# Shaping a minibinder against GspM

The target is the type II secretion system protein GspM from Nitrobacteraceae, possibly a single domain of it: MEGATITIAGAALLQRASAAVTKFGGNVLSSQVDLQGSQKKAGFVTIIVSFEIPQTGLQQLLYDIEAGMPLLFVDQLIVQTPAGFGAPGEGKLRILLTISGQWRGAK

The starting binder has 71 residues: PIRYVYRYPNFEVEVVDEGEEPDVEQTILILRVIQSILRFLLRMAEDEELREDIEDDLAFVERQLEVFENQ

The site combines a target strand, roughly V74 to T81, the loop after it, and a helix carrying Q55 to E66. The binder's second strand pairs with the target strand through the backbones of E12, E14 and V16. Its first helix lies across the site, with L29 against target P82, S36 against target Q59, and F40 between the target's helix and strand.

Every structure here is modeled, and every statement about binding is a prediction drawn from those models rather than a measurement. Mutations are always in the binder, and each variant is made from, and compared with, the current lead, meaning the best design so far.

## The paired strands and the neighboring helices

Variant 1. What do E14→I and G19→S do to the starting design?

Result: The predicted effect is positive, and both mutations carry forward into the current lead. Like the glutamate, I14 makes backbone hydrogen bonds with target L77 and V79 and rests against target I78. A branched, nonpolar side chain plausibly suits both the strand and that neighbor better. Loop position 19 has no lasting target contact before or after, but its contribution cannot be separated.

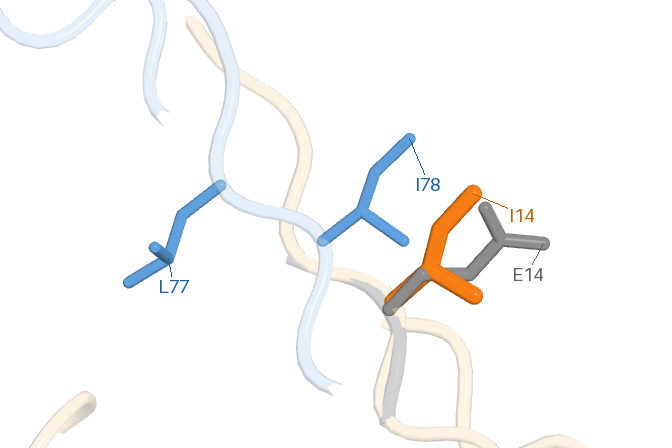
E14→I is shown with the old side chain in gray, the new one in orange, and target L77 and I78 in blue. Dashes in these pictures mark polar contacts in a single prediction; the text follows the consensus of the predictions, so the two can differ.

Variant 2. How does the binder fare with E12→T, Q26→M, S36→F and M44→K?

Result: It is less likely to bind, by the model. F36 reaches target L62 and Y63 but gives up serine's hydrogen bond to target Q59. M26 trades a hydrogen bond to the target P82 backbone for contact with target F85, K44 leaves target E66, and T12 keeps the strand pairing. The lost polar bonds may outweigh the added nonpolar surface.

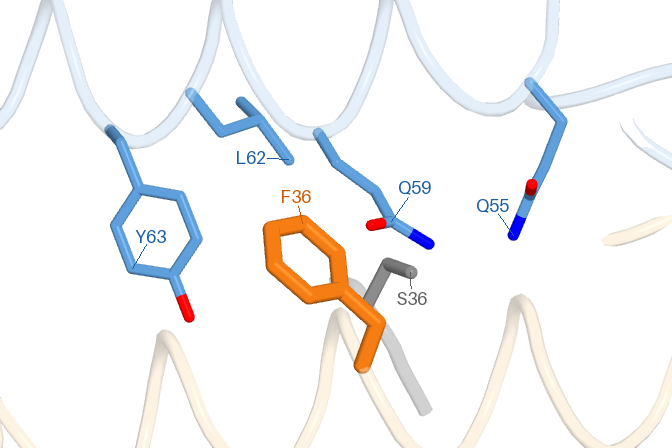
S36→F is shown with target Q55, Q59, L62 and Y63.

Variant 3. What follows from N10→E, I37→M, F40→W and R43→M?

Result: The set is predicted to destabilize the complex. M37 extends from target L77 to L58, L62 and V79, while W40 hydrogen-bonds to the target L62 backbone but leaves target I65 and E66. M43 loses the salt bridge to target E66, and position 10 stays peripheral. The missing charge, or crowding between M37 and W40, could be responsible.

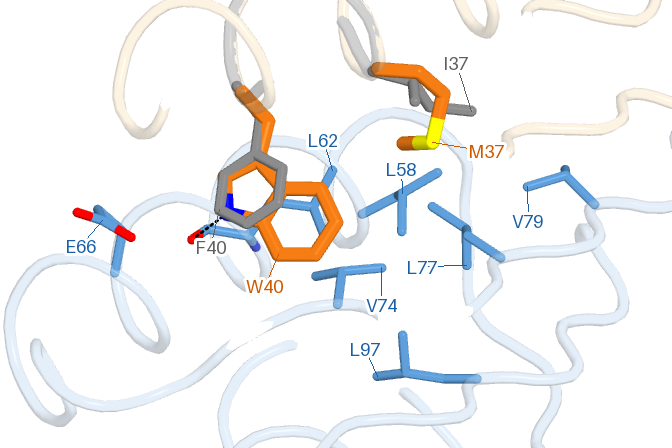
F40→W and I37→M appear among target L58, L62, E66, V74, L77, V79 and L97.

Variant 4. What is the effect of E12→D with I30→L?

Result: The predicted effect is strongly negative. D12 keeps the backbone bonds to target D75 and L77, and position 30 still only grazes target T81. Elsewhere, binder S36, F40 and M44 lose interactions with target Q59, I65 and E66, respectively. Aspartate's poor fit to strands may matter, but the mutated residues' contacts do not explain so large a drop.

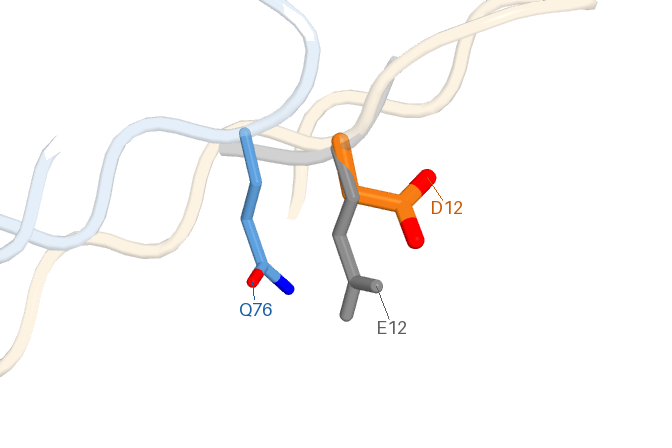
E12→D is drawn beside target Q76.

Variant 5. How do Q26→T and R43→Y compare with the current lead?

Result: This variant is less likely to bind, by the model. The shorter T26 loses the hydrogen bond to the target P82 backbone and merely brushes target F85. Y43 replaces the salt bridge to target E66 with a hydrogen bond, and binder D17 releases target T81. Weaker anchoring at either end of the helix is a possible cause.

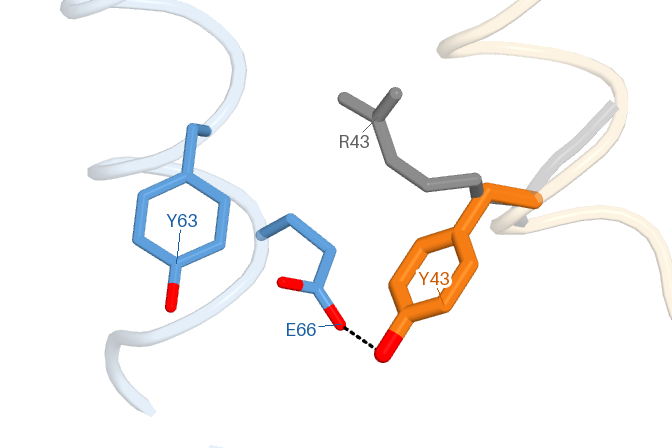
R43→Y is shown with target Y63 and E66.

## Along the target's strand and loop

Variant 6. What happens with F11→H and M44→L?

Result: The pair is predicted to destabilize the complex. H11 exchanges phenylalanine's packing against target D75 for a hydrogen bond to the target V74 backbone. L44 hardly reaches target E66, where the longer methionine rests. The new bond may not repay the packing lost at these positions.

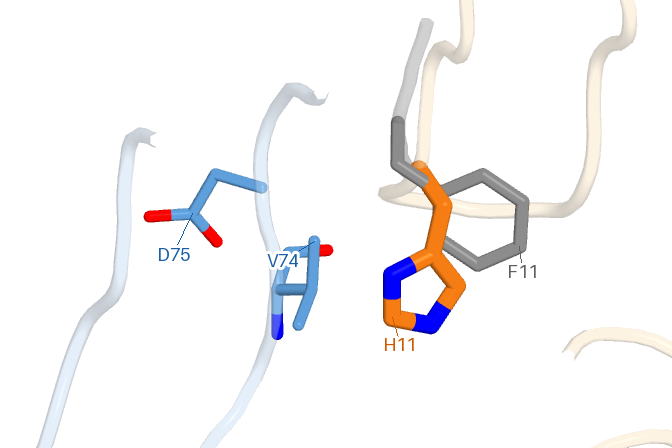
F11→H appears next to target V74 and D75.

Variant 7. What do E12→N, I14→F, V16→A and R43→I do together?

Result: The binder is much less likely to bind, by the model. Backbone pairing survives, and F14 and A16 add contacts with target Q76 and Q80, respectively. I43 lies against target Y63 and E66 without a salt bridge. Asparagine and alanine favor strands less than the residues they replace, so the same pairing may cost more to form.

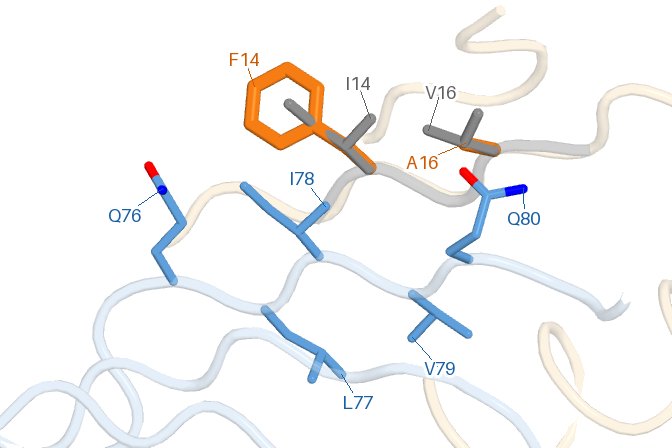
I14→F and V16→A are shown along target Q76, L77, I78, V79 and Q80.

Variant 8. How does the complex respond to I14→L, V16→S, Q26→Y and F40→D?

Result: The predicted effect is strongly negative. The model cannot place this binder reliably, so its new contacts are unknown. In the current lead, positions 14 and 16 pair with the target strand, Q26 bonds to target P82, and F40 sits among target L62, I65, E66 and V74. A small, charged aspartate in that largely nonpolar patch is a reasonable suspect, though not an isolated one.

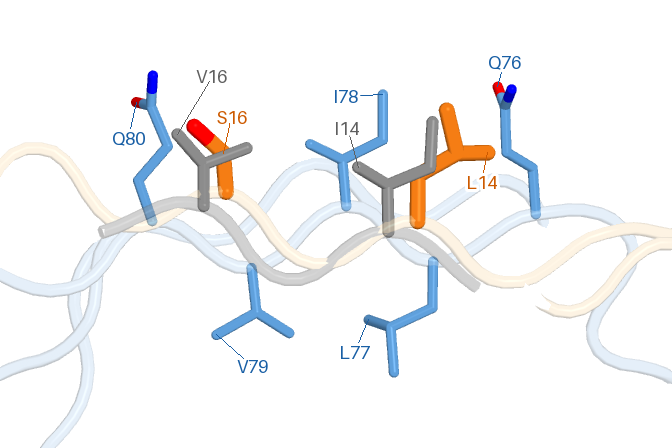
I14→L and V16→S are drawn with target Q76, L77, I78, V79 and Q80.

Variant 9. What comes of V13→W with S36→A?

Result: These mutations are predicted to destabilize the complex. W13 presses against target L77, which valine only skims. A36 still touches target Q59 but has no hydroxyl to bond with it. Losing that bond without adding reach may be costly, as may fitting a bulky tryptophan into the strand.

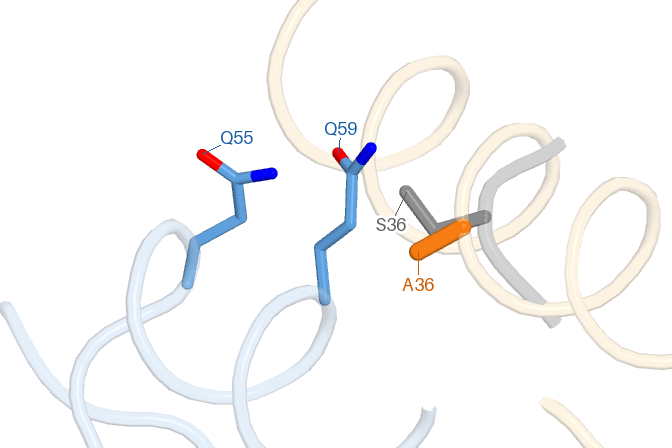
S36→A is shown near target Q55 and Q59.

Variant 10. Where do V16→E, D17→P, L29→Y and M44→Q leave the binder?

Result: They leave it less likely to bind, by the model. E16 keeps its strand pairing, and P17 loses aspartate's hydrogen bond to target T81, whose backbone now also pairs with binder E18. Y29 adds packing against target T81 and L93 and bonds to the target G91 backbone, while Q44 stays on target E66. Replacing a strand-favoring valine or enlarging position 29 might offset these gains; the contacts do not settle it.

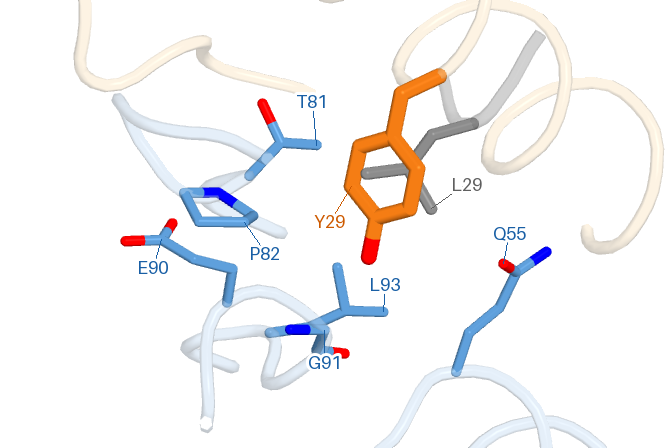
L29→Y appears with target Q55, T81, P82, E90, G91 and L93.

Variant 11. What is predicted for V13→I and D17→E?

Result: The predicted effect is negative. I13 remains at the fringe of target L77, and E17 preserves the hydrogen bond to target T81. Both side chains grow slightly without finding new partners, and the contacts offer no explanation for the decline.

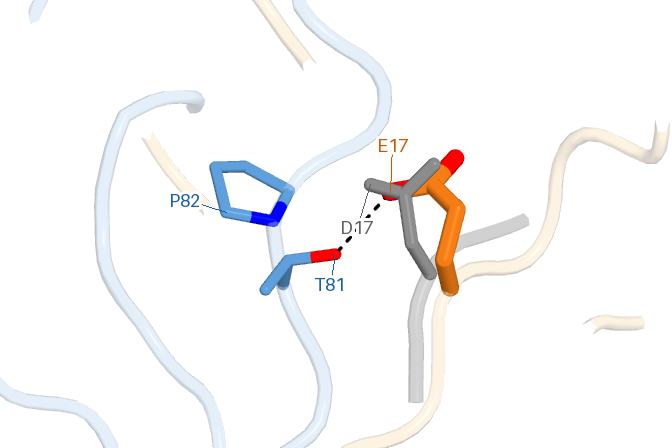
D17→E is drawn beside target T81 and P82.

## The helix face and the adjoining strand

Variant 12. How does the binder fare with D17→P, S36→M, F40→W and M44→Q?

Result: The set is predicted to stabilize the complex, and all four mutations join the current lead. M36 gives up the hydrogen bond to target Q59 but lies against both target L58 and Q59. W40 donates a hydrogen bond to the target L62 backbone and contacts target L62, Y63 and V74. P17 again loses the bond to target T81 as binder E18 pairs there, and Q44 stays on target E66.

P17, W40 and Q44 all occur in earlier variants that fare worse, so context appears to matter. Flexible M36 may complement the larger ring at 40, but no single mutation can claim the gain.

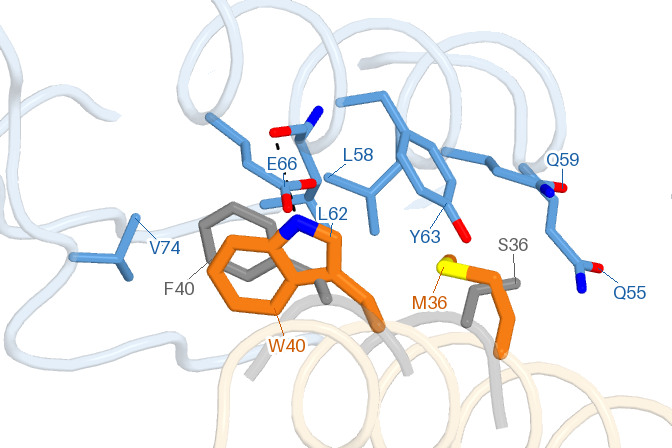
F40→W and S36→M are shown with target Q55, L58, Q59, L62, Y63, E66 and V74.

Variant 13. What follows from N10→L and E12→R?

Result: The pair is predicted to destabilize the complex substantially. R12 retains glutamate's backbone pairing and its hydrogen bond to target Q76, and adds packing there. L10 only brushes target D75. These contacts do not account for the loss; reversing a charge or putting a nonpolar residue in the loop might.

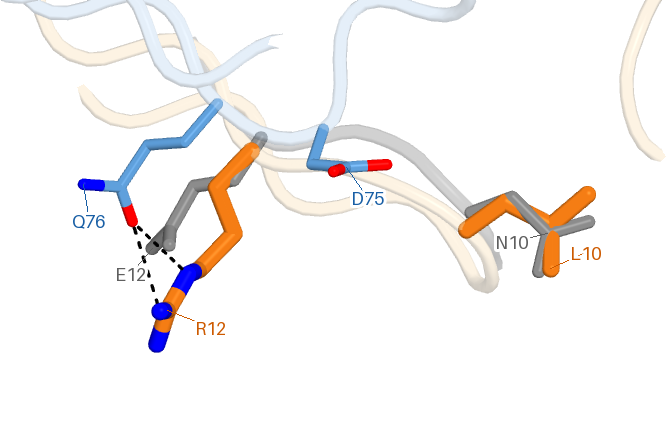
E12→R and N10→L appear near target D75 and Q76.

Variant 14. What do I14→M and L29→I change?

Result: The predicted effect is about neutral, and the current lead stays. M14 preserves the backbone pairing and the contact with target I78, while position 29 moves from target P82 to F85. Both positions seem to tolerate these exchanges between nonpolar side chains.

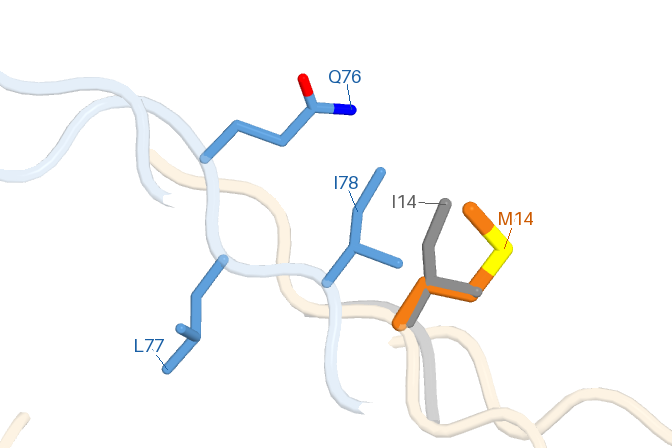
I14→M is shown with target Q76, L77 and I78.

Variant 15. How does I14→F perform alongside E25→Q?

Result: The variant is about as likely to bind, by the model, and is not carried forward. F14 keeps the pairing and covers target Q76 as well as I78, while position 25 has no steady target partner either way. This suggests that F14 is not the main problem in variant 7, although the background differs.

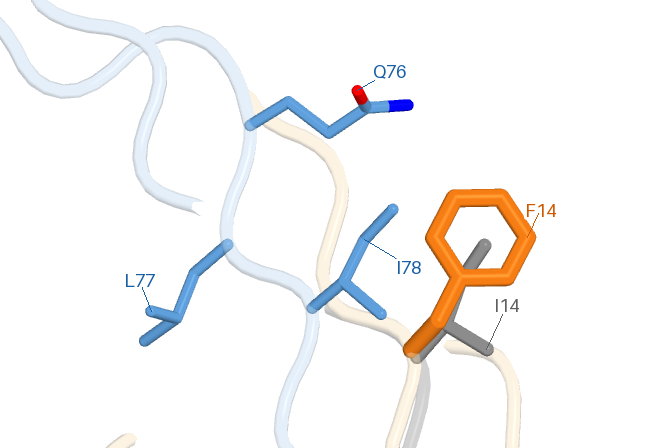
I14→F is drawn against target Q76, L77 and I78.

Variant 16. What happens with F11→M and R43→K?

Result: The binder is more likely to bind, by the model, and both mutations are kept. M11 holds onto target V74 and D75 but no longer reaches target L77. K43 stays against target Y63 without arginine's salt bridge to target E66. The contacts do not explain the gain, but they suggest that the bridge is dispensable in this background.

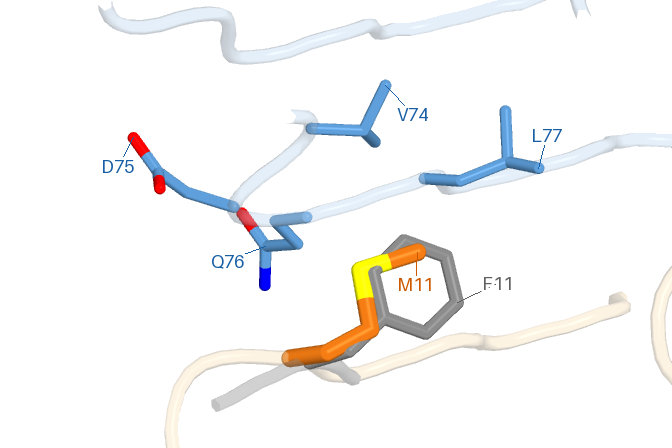
F11→M appears with target V74, D75, Q76 and L77.

## The whole interface

Variant 16 is the best design overall and is far more likely to bind than the start, by the model. It carries F11→M, E14→I, D17→P, G19→S, S36→M, F40→W, R43→K and M44→Q.

Its sequence is: PIRYVYRYPNMEVIVVPESEEPDVEQTILILRVIQMILRWLLKQAEDEELREDIEDDLAFVERQLEVFENQ

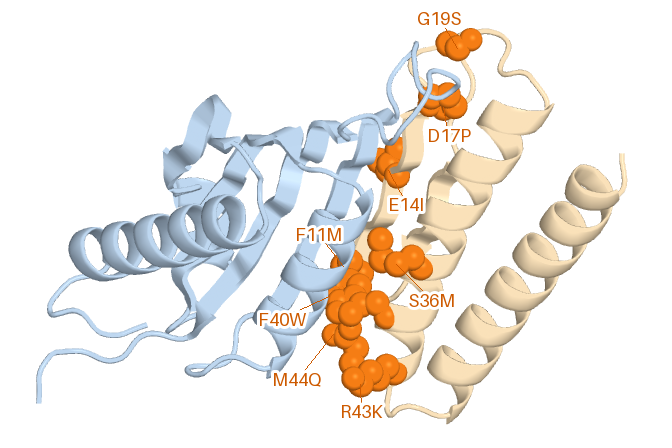
The final complex shows the target in pale blue and the binder in pale orange, with side chains that differ from the start as orange spheres.

The predictions favor a binder strand that pairs with target D75 to T81 through positions 12, 14 and 16, extended by E18. Position 14 suits a nonpolar side chain over target I78, with isoleucine, methionine and phenylalanine faring similarly, and methionine serves at 11 beside target V74. E12 and V16 are best retained, as is Q26, which hydrogen-bonds to the target loop. Every variant replacing one of them fares worse, though none changes it alone.

On the binder helix, the favored combination has nonpolar M36 against target L58, I37 against target L77, and aromatic W40 between target L62 and V74, with Q44 beside target E66. Position 43 appears to prefer a long, positively charged side chain, even without a salt bridge. The predictions argue against poor strand formers at 12 and 16, a small acidic residue at 40, and bulk added merely to touch more of the target, since several variants gain contacts yet are predicted to bind less well.